Engineer: The target is the 3-isopropylmalate dehydratase small subunit from Eubacteriales.

Target sequence: MFASSCCCQCGKGVYNKSGGTRAMKIWCFGNYVDTDAILPAKYLNNNDPEFYSKHCLEQLNINFAKEVKKGDIVLGGEFFGYGSSRESAPYAIKYLGVEAIFARSFSRIFFRNSINIGLPVIDVNQEEYEFLLGADNVWFSRDYETVHAANQGSTLLIKTKFPVFIKEILAHGGLLKSYGGMSI

Starting binder: MTEEERAKKTANFIMYVISNRLIQLSLFMPDKDKMKKLLKRALKKMKKIKKNPKKYLDKKEKVKKLYEEMNKIPDDDIEKQLEYFNKILDLL

Structure prediction before any mutation:
Amino acid sequence: MFASSCCCQCGKGVYNKSGGTRAMKIWCFGNYVDTDAILPAKYLNNNDPEFYSKHCLEQLNINFAKEVKKGDIVLGGEFFGYGSSRESAPYAIKYLGVEAIFARSFSRIFFRNSINIGLPVIDVNQEEYEFLLGADNVWFSRDYETVHAANQGSTLLIKTKFPVFIKEILAHGGLLKSYGGMSI
Amino acid sequence: MTEEERAKKTANFIMYVISNRLIQLSLFMPDKDKMKKLLKRALKKMKKIKKNPKKYLDKKEKVKKLYEEMNKIPDDDIEKQLEYFNKILDLL
Repeated sequence: MFASSCCCQCGKGVYNKSGGTRAMKIWCFGNYVDTDAILPAKYLNNNDPEFYSKHCLEQLNINFAKEVKKGDIVLGGEFFGYGSSRESAPYAIKYLGVEAIFARSFSRIFFRNSINIGLPVIDVNQEEYEFLLGADNVWFSRDYETVHAANQGSTLLIKTKFPVFIKEILAHGGLLKSYGGMSI
Repeated sequence: MTEEERAKKTANFIMYVISNRLIQLSLFMPDKDKMKKLLKRALKKMKKIKKNPKKYLDKKEKVKKLYEEMNKIPDDDIEKQLEYFNKILDLL
């Protein structure tokens, strides 16, 4: 008998980020997911993200990199991404097609590195975290101001609290991509 | 590694430092007009660096040292963070 995943849910395809229908999964991880847990240093001898992203989070969920699909969400606990400054760690997550990471908190370096490459990272409080554990759909407003989460008719609105500068980075897919096109 | 490759890698490092500190400052800076002026200055510098990476090869070590000093400053000490960020921009 196949049991429901403790760290993910098959999203019911109600909405996409643009208001259409799509399926999604929420991949749940616990507290203190450090950069070695995300992407062990031994895989960085090969700088090809095609290679190293296949090992992303494998210590915590061997199936994550194999089964994750574009649009899926990562949910973490306290202090997601702590440890050494490792730009390839958030990049591996983004390369696999993860749309955003939500966590109780992030290390400051991981947060900045994620925004820098256009990967949204959202701090959530305990109530928001618990709602996301059971959510079957999650989508951003077009301006990255809010996140909508749904669970079988119940809804939750999460404010991202991003300054305008960060919202513009995310809208353009990363700071280096956005610098020539930014409106100030 | 060729000189062109070193120059591009150096330019990418310097632009990474600028963007990394802009992100942090945007989270903590209460004065939006000051942030807007800082952003305009920093984006102008990044454009120049991307256009001519070789011009900045000799700046890498000084930028690296200032960045390492900034990492020791508390994130909410905006005045000190801004002081060091401006020192980096002044080099460029």

Analyst: All structures and binding effects here are computed, not measured in a laboratory.

Engineer: True or false: Ser26→His in the binder's first helix, with Leu43→Val and Lys50→Gly in its second, would outperform the starting design.

Analyst: False, it is predicted to underperform. Originally Ser26 touches target Phe165, Leu43 meets target Tyr179, Met182 and Ile184, and Lys50 rests on that tyrosine. The variant cannot be placed reliably, so the cause is unclear.

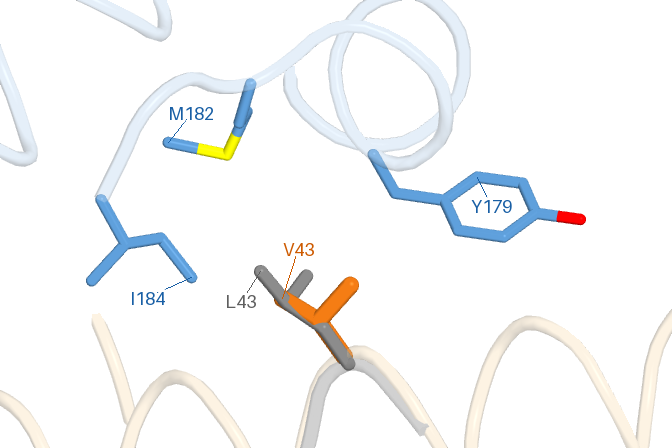
Leu43→Val overlaid on the starting pose near target Tyr179, Met182 and Ile184, with the old side chain gray, the new orange and target residues blue. The close-ups each come from a single predicted structure, whose polar contacts are dashed; the text counts only contacts that most of the models share.

Engineer: Suppose Tyr16→His, Gln24→Glu and Leu39→Glu were present. Would binding be poorer?

Analyst: No, better by prediction, and this becomes the current lead. Position 16 leaves target Glu87 and Asn113 for Leu175 and Leu176. Glu24 turns a hydrogen bond with target Arg112 into a salt bridge. Glu39 keeps the packing on target Phe165 and accepts backbone hydrogen bonds from Val164 and Phe165, which leucine's side chain cannot. Any of these could contribute.

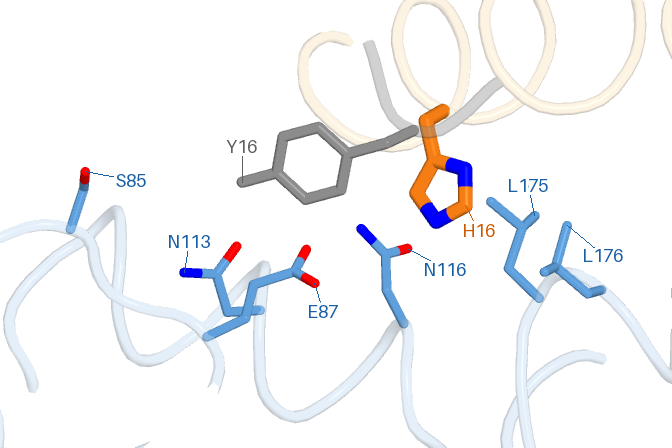
Tyr16→His with target Glu87, Asn113, Leu175 and Leu176.

Engineer: Would Met15→Leu, Leu22→Asn and, in a loop, Asp75→Glu bind better or worse than the current lead?

Analyst: Neither; the prediction is about the same, so the lead stays. Position 15 shifts from target Tyr179 to Leu175, Asn22 still touches target Phe165, and Glu75 preserves the salt bridge to target Arg108. Binder Glu39 loses target Val164.

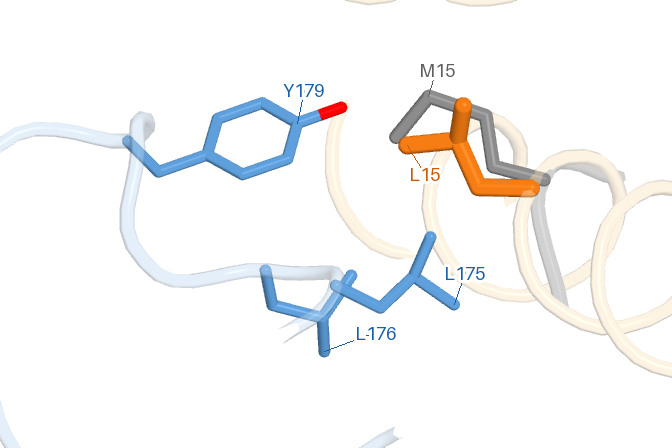
Met15→Leu with target Leu175, Leu176 and Tyr179.

Engineer: True or false: Met15→Glu with Leu27→Gln would beat the lead.

Analyst: False, it is predicted to fall far behind, with no dependable pose. Met15 and Leu27 lie against target Tyr179 and Phe111 respectively. Polar replacements may suit those rings poorly, though neither is isolated.

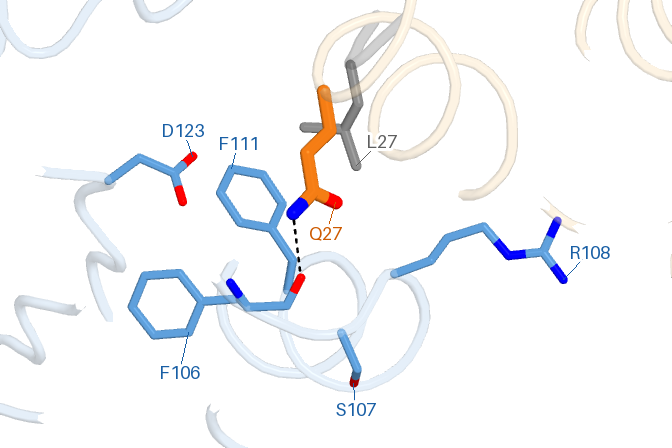
Leu27→Gln with target Arg108 and Phe111.

Engineer: Suppose we had Asn20→Ser and Glu39→Asp. A poorer binder?

Analyst: No, computed to be about as good, and not adopted. Ser20 retains the hydrogen bonds to target Arg112 and Asn116. The shorter Asp39 touches target Phe165 but loses the backbone bonds, while binder His16 gains a bond to target Glu87, possibly compensating.

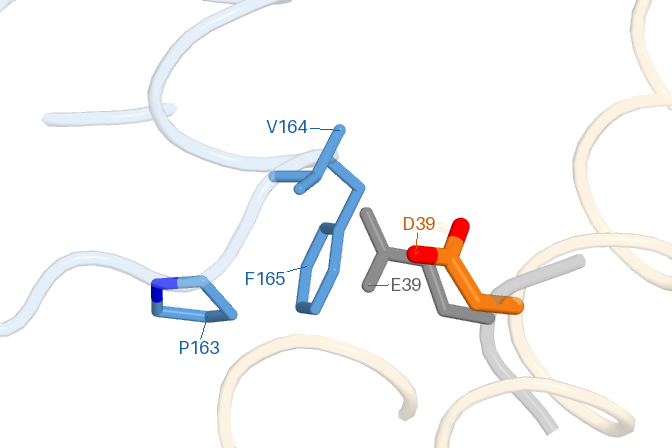
Glu39→Asp with target Val164 and Phe165.

Engineer: Better or worse with Leu27→Asn, Asp75→Trp and, in the third helix, Tyr67→Lys?

Analyst: Neither, as modelled, so the lead holds. Position 27 lets go of target Phe111, position 67 loses a marginal touch on target Arg112, and Trp75 only grazes target Arg108, without the salt bridge. Those contacts seem dispensable here.

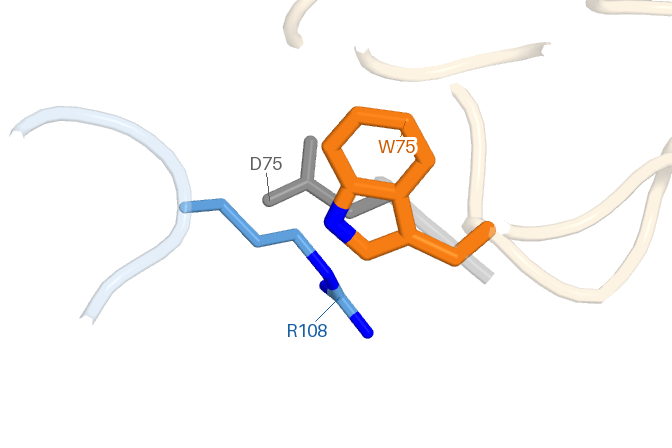
Asp75→Trp with target Arg108.

Engineer: True or false: Met15→Leu alone would outperform the lead.

Analyst: True, by a large predicted margin, and it is carried forward. Leucine lies against target Tyr179 as methionine did, and binder Lys50 gains a hydrogen bond to the backbone of target Ser178. A less flexible hydrophobic side chain may seat better, though the contacts hardly explain so large a gain. Its earlier companions, Leu22→Asn and Asp75→Glu, apparently masked the benefit.

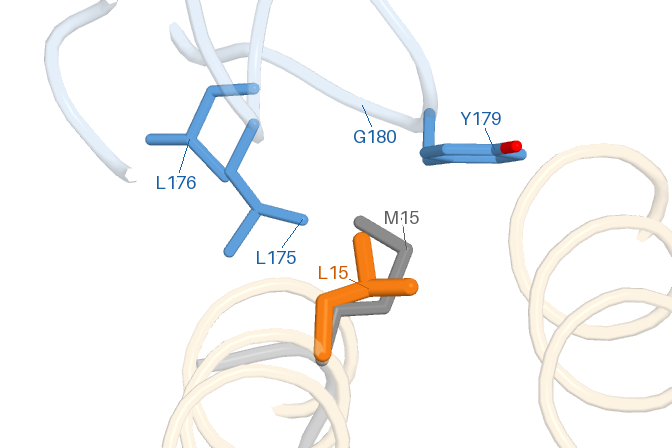
Met15→Leu with target Leu175, Leu176 and Tyr179.

Engineer: Suppose Ile23→Leu, Leu43→Met and Lys50→Arg were added. Would binding suffer?

Analyst: Yes, heavily, the prediction says. Position 23 loses target Ile115 and Ile166. Met43 leaves target Tyr179 for Val164 and Glu168, and Arg50 moves toward target His172 and Leu175. Binder Leu15 and Met46 also lose Tyr179, so abandoning that ring is a plausible cause.

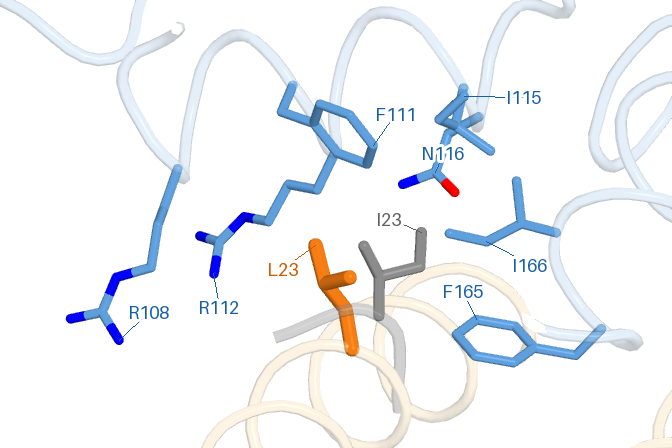
Ile23→Leu with target Phe111, Arg112, Ile115, Phe165 and Ile166.

Engineer: Would Ser19→Thr, Lys50→Gln and Asp75→Lys bind better or worse?

Analyst: Far worse in the prediction, with no trustworthy placement. In the lead, Ser19 hydrogen-bonds to target Asn116, Lys50 to the target's Ser178 backbone, and Asp75 pairs with target Arg108. Threonine might crowd its site and Lys75 might repel the arginine, but the effects cannot be separated.

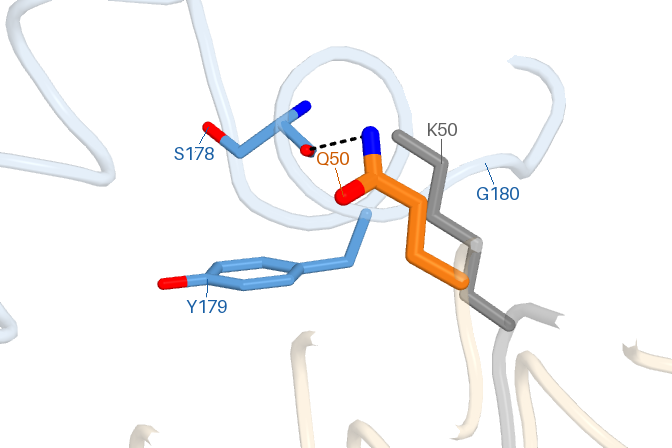
Lys50→Gln with target Ser178, Tyr179 and Gly180.

Engineer: True or false: Glu24→Val would improve on the lead.

Analyst: False, predicted binding is far worse and the pose becomes uncertain. Glu24 forms salt bridges with target Arg108 and Arg112. Valine is short, uncharged and less comfortable in a helix. Since glutamine also allowed a pose, this position probably needs reach and polarity.

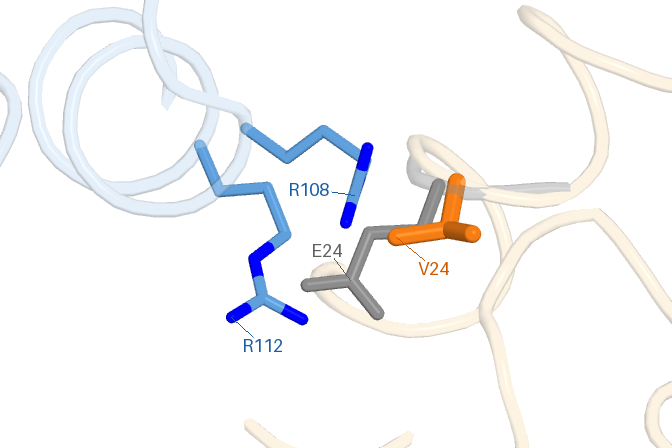
Glu24→Val with target Arg108 and Arg112.

Engineer: Suppose Glu5→Ile were present, early in the first helix. A poorer binder?

Analyst: No, it is expected to do about as well, and is not kept. A faint touch on target Met182 becomes packing on Ile184, perhaps too peripheral to matter.

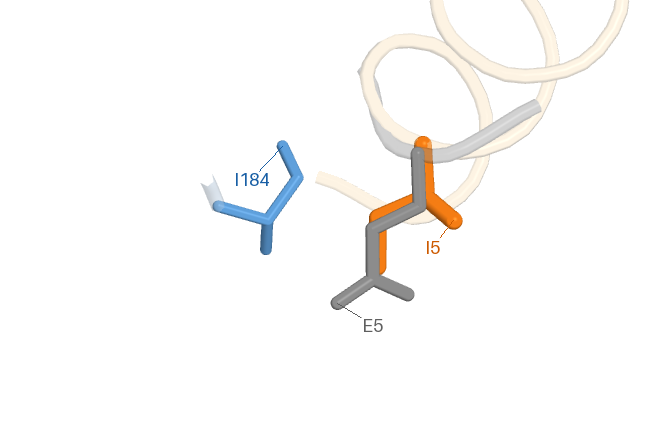
Glu5→Ile with target Ile184.

Engineer: Better or worse with His16→Asn, Asn20→Thr and Ser26→Tyr?

Analyst: Far worse, as computed. Tyr26 gains packing on target Phe111, Pro163 and Ile166 and a backbone bond to Lys161. However, Asn16 loses target Leu176, Thr20 loses the hydrogen bond to target Arg112, and binder Leu43 slips off target Tyr179. Those losses may outweigh the new packing.

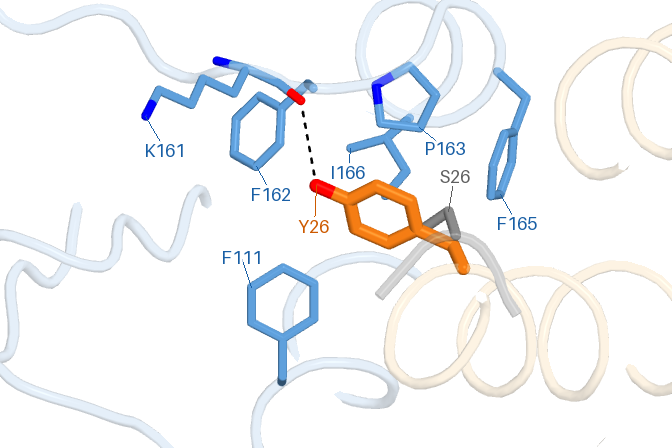
Ser26→Tyr with target Phe111, Lys161, Pro163 and Ile166.

Engineer: True or false: Ile23→Thr, Met35→Phe and Met70→Ile would outperform the lead.

Analyst: True, according to the prediction, and all are carried forward. The smaller Thr23 keeps target Phe111, Arg112 and Phe165 while releasing Ile115 and Ile166. In the second helix, Phe35 reaches target Pro163 and Phe165, where methionine had no lasting contact. Position 70 stays off the interface. The added aromatic packing is a plausible but unproven source of the gain.

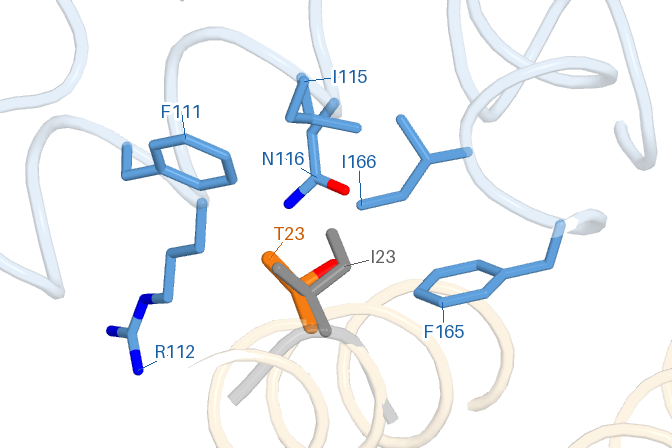
Ile23→Thr with target Phe111, Arg112, Ile115, Phe165 and Ile166.

Engineer: Suppose Ser26→His and Lys50→Gly were added now. Would binding be poorer?

Analyst: No, it is modelled as better, giving a new lead. His26 touches target Pro163, as serine did. Gly50 trades lysine's contacts for backbone-to-backbone hydrogen bonds with target Gly181 and Met182, perhaps because losing the side chain lets that loop approach. Binder Leu43 and Lys47 pick up target Tyr179, and Lys51 meets target Ile184. The pair's first-round loss may reflect Leu43→Val or the different background.

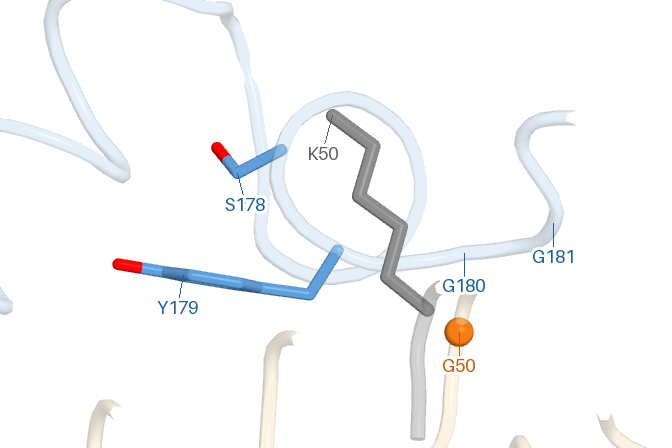
Lys50→Gly with target Ser178, Tyr179, Gly180 and Gly181.

Engineer: Would Leu15→Pro with Asn20→Leu bind better or worse?

Analyst: Far worse by prediction, without a credible pose. Proline could distort the first helix where Leu15 meets target Tyr179, and leucine cannot reproduce Asn20's hydrogen bond to target Asn116. Either could be responsible.

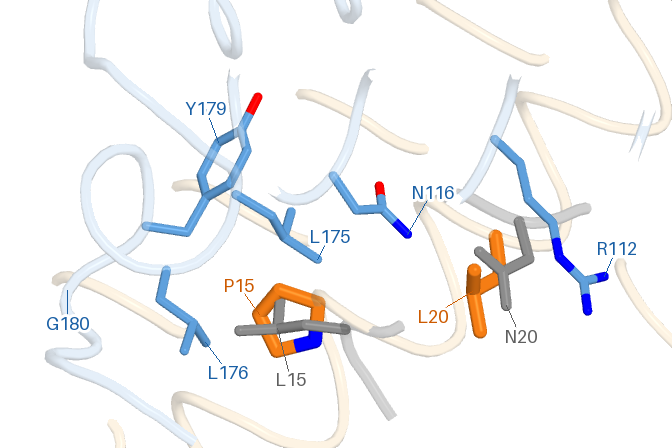
Leu15→Pro and Asn20→Leu with target Arg112, Asn116 and Tyr179.

Engineer: True or false: His16→Asn with Leu43→Phe would beat the lead.

Analyst: False, it is expected to underperform. Asn16 keeps target Leu175 but loses Asn116 and Leu176. Phe43 retains target Phe165 and Tyr179 and adds Glu168, while binder Lys51 loses target Ile184. Reduced coverage at 16 or extra bulk at 43 could explain it.

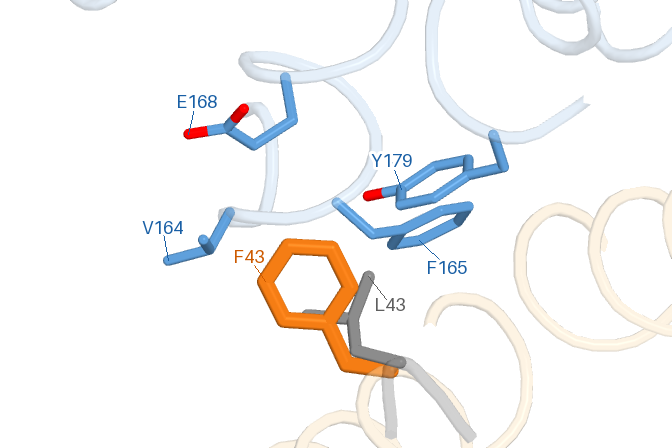
Leu43→Phe with target Phe165, Glu168 and Tyr179.

Engineer: Suppose Leu22→Phe, Glu39→Met and Leu43→Met were present. A poorer binder?

Analyst: Yes, a far poorer one in the model. Phe22 stays on target Phe165. Met39 still touches target Val164 and Phe165 but loses the backbone bonds, and Met43 loses target Tyr179. Since Asp39 gave up those bonds in a variant that tied, their loss may not be the whole explanation.

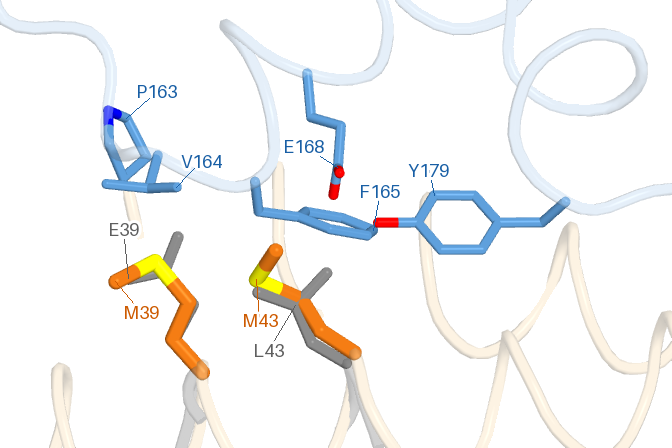
Glu39→Met and Leu43→Met with target Val164, Phe165 and Tyr179.

Engineer: Which design is best overall?

Analyst: The lead that adds Ser26→His and Lys50→Gly. It is predicted to bind far better than the start, with a confidently modelled interface.

Final binder: MTEEERAKKTANFILHVISNRLTELHLFMPDKDKFKKLEKRALKKMKKIGKNPKKYLDKKEKVKKLYEEINKIPDDDIEKQLEYFNKILDLL

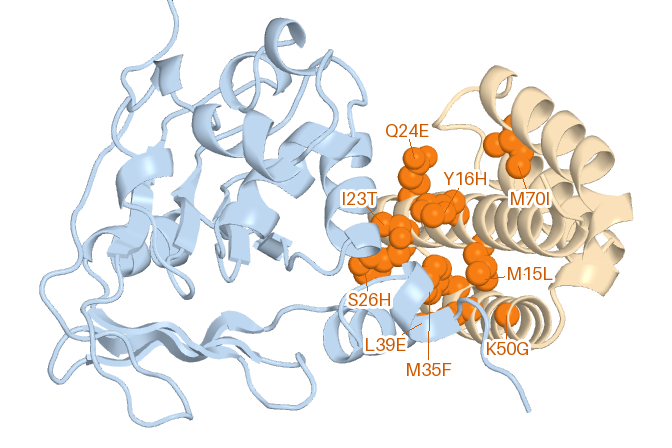
The final complex, with the target pale blue, the binder pale orange and side chains that differ from the start as orange spheres.

Engineer: What does this target want from a binder?

Analyst: The predictions favor leucine at binder position 15 against target Tyr179, and glutamate at 24 between target Arg108 and Arg112. Only these rest on single substitutions with clear effects.

Grouped changes support His16 over target Leu175 and Leu176, and small hydrogen-bonding residues at 19 and 20 facing target Asn116. They also favor Thr23 by target Phe111, His26 and Phe35 on target Pro163, and Glu39 at the target's Val164 and Phe165 backbone. Leu43 spans target Phe165 and Tyr179, while Gly50 leaves room for the target's terminal loop.

The predictions argue against valine at 24 and, less certainly, charge or proline at 15 and asparagine at 16. Every variant replacing Leu43 also fares worse, though always alongside other substitutions.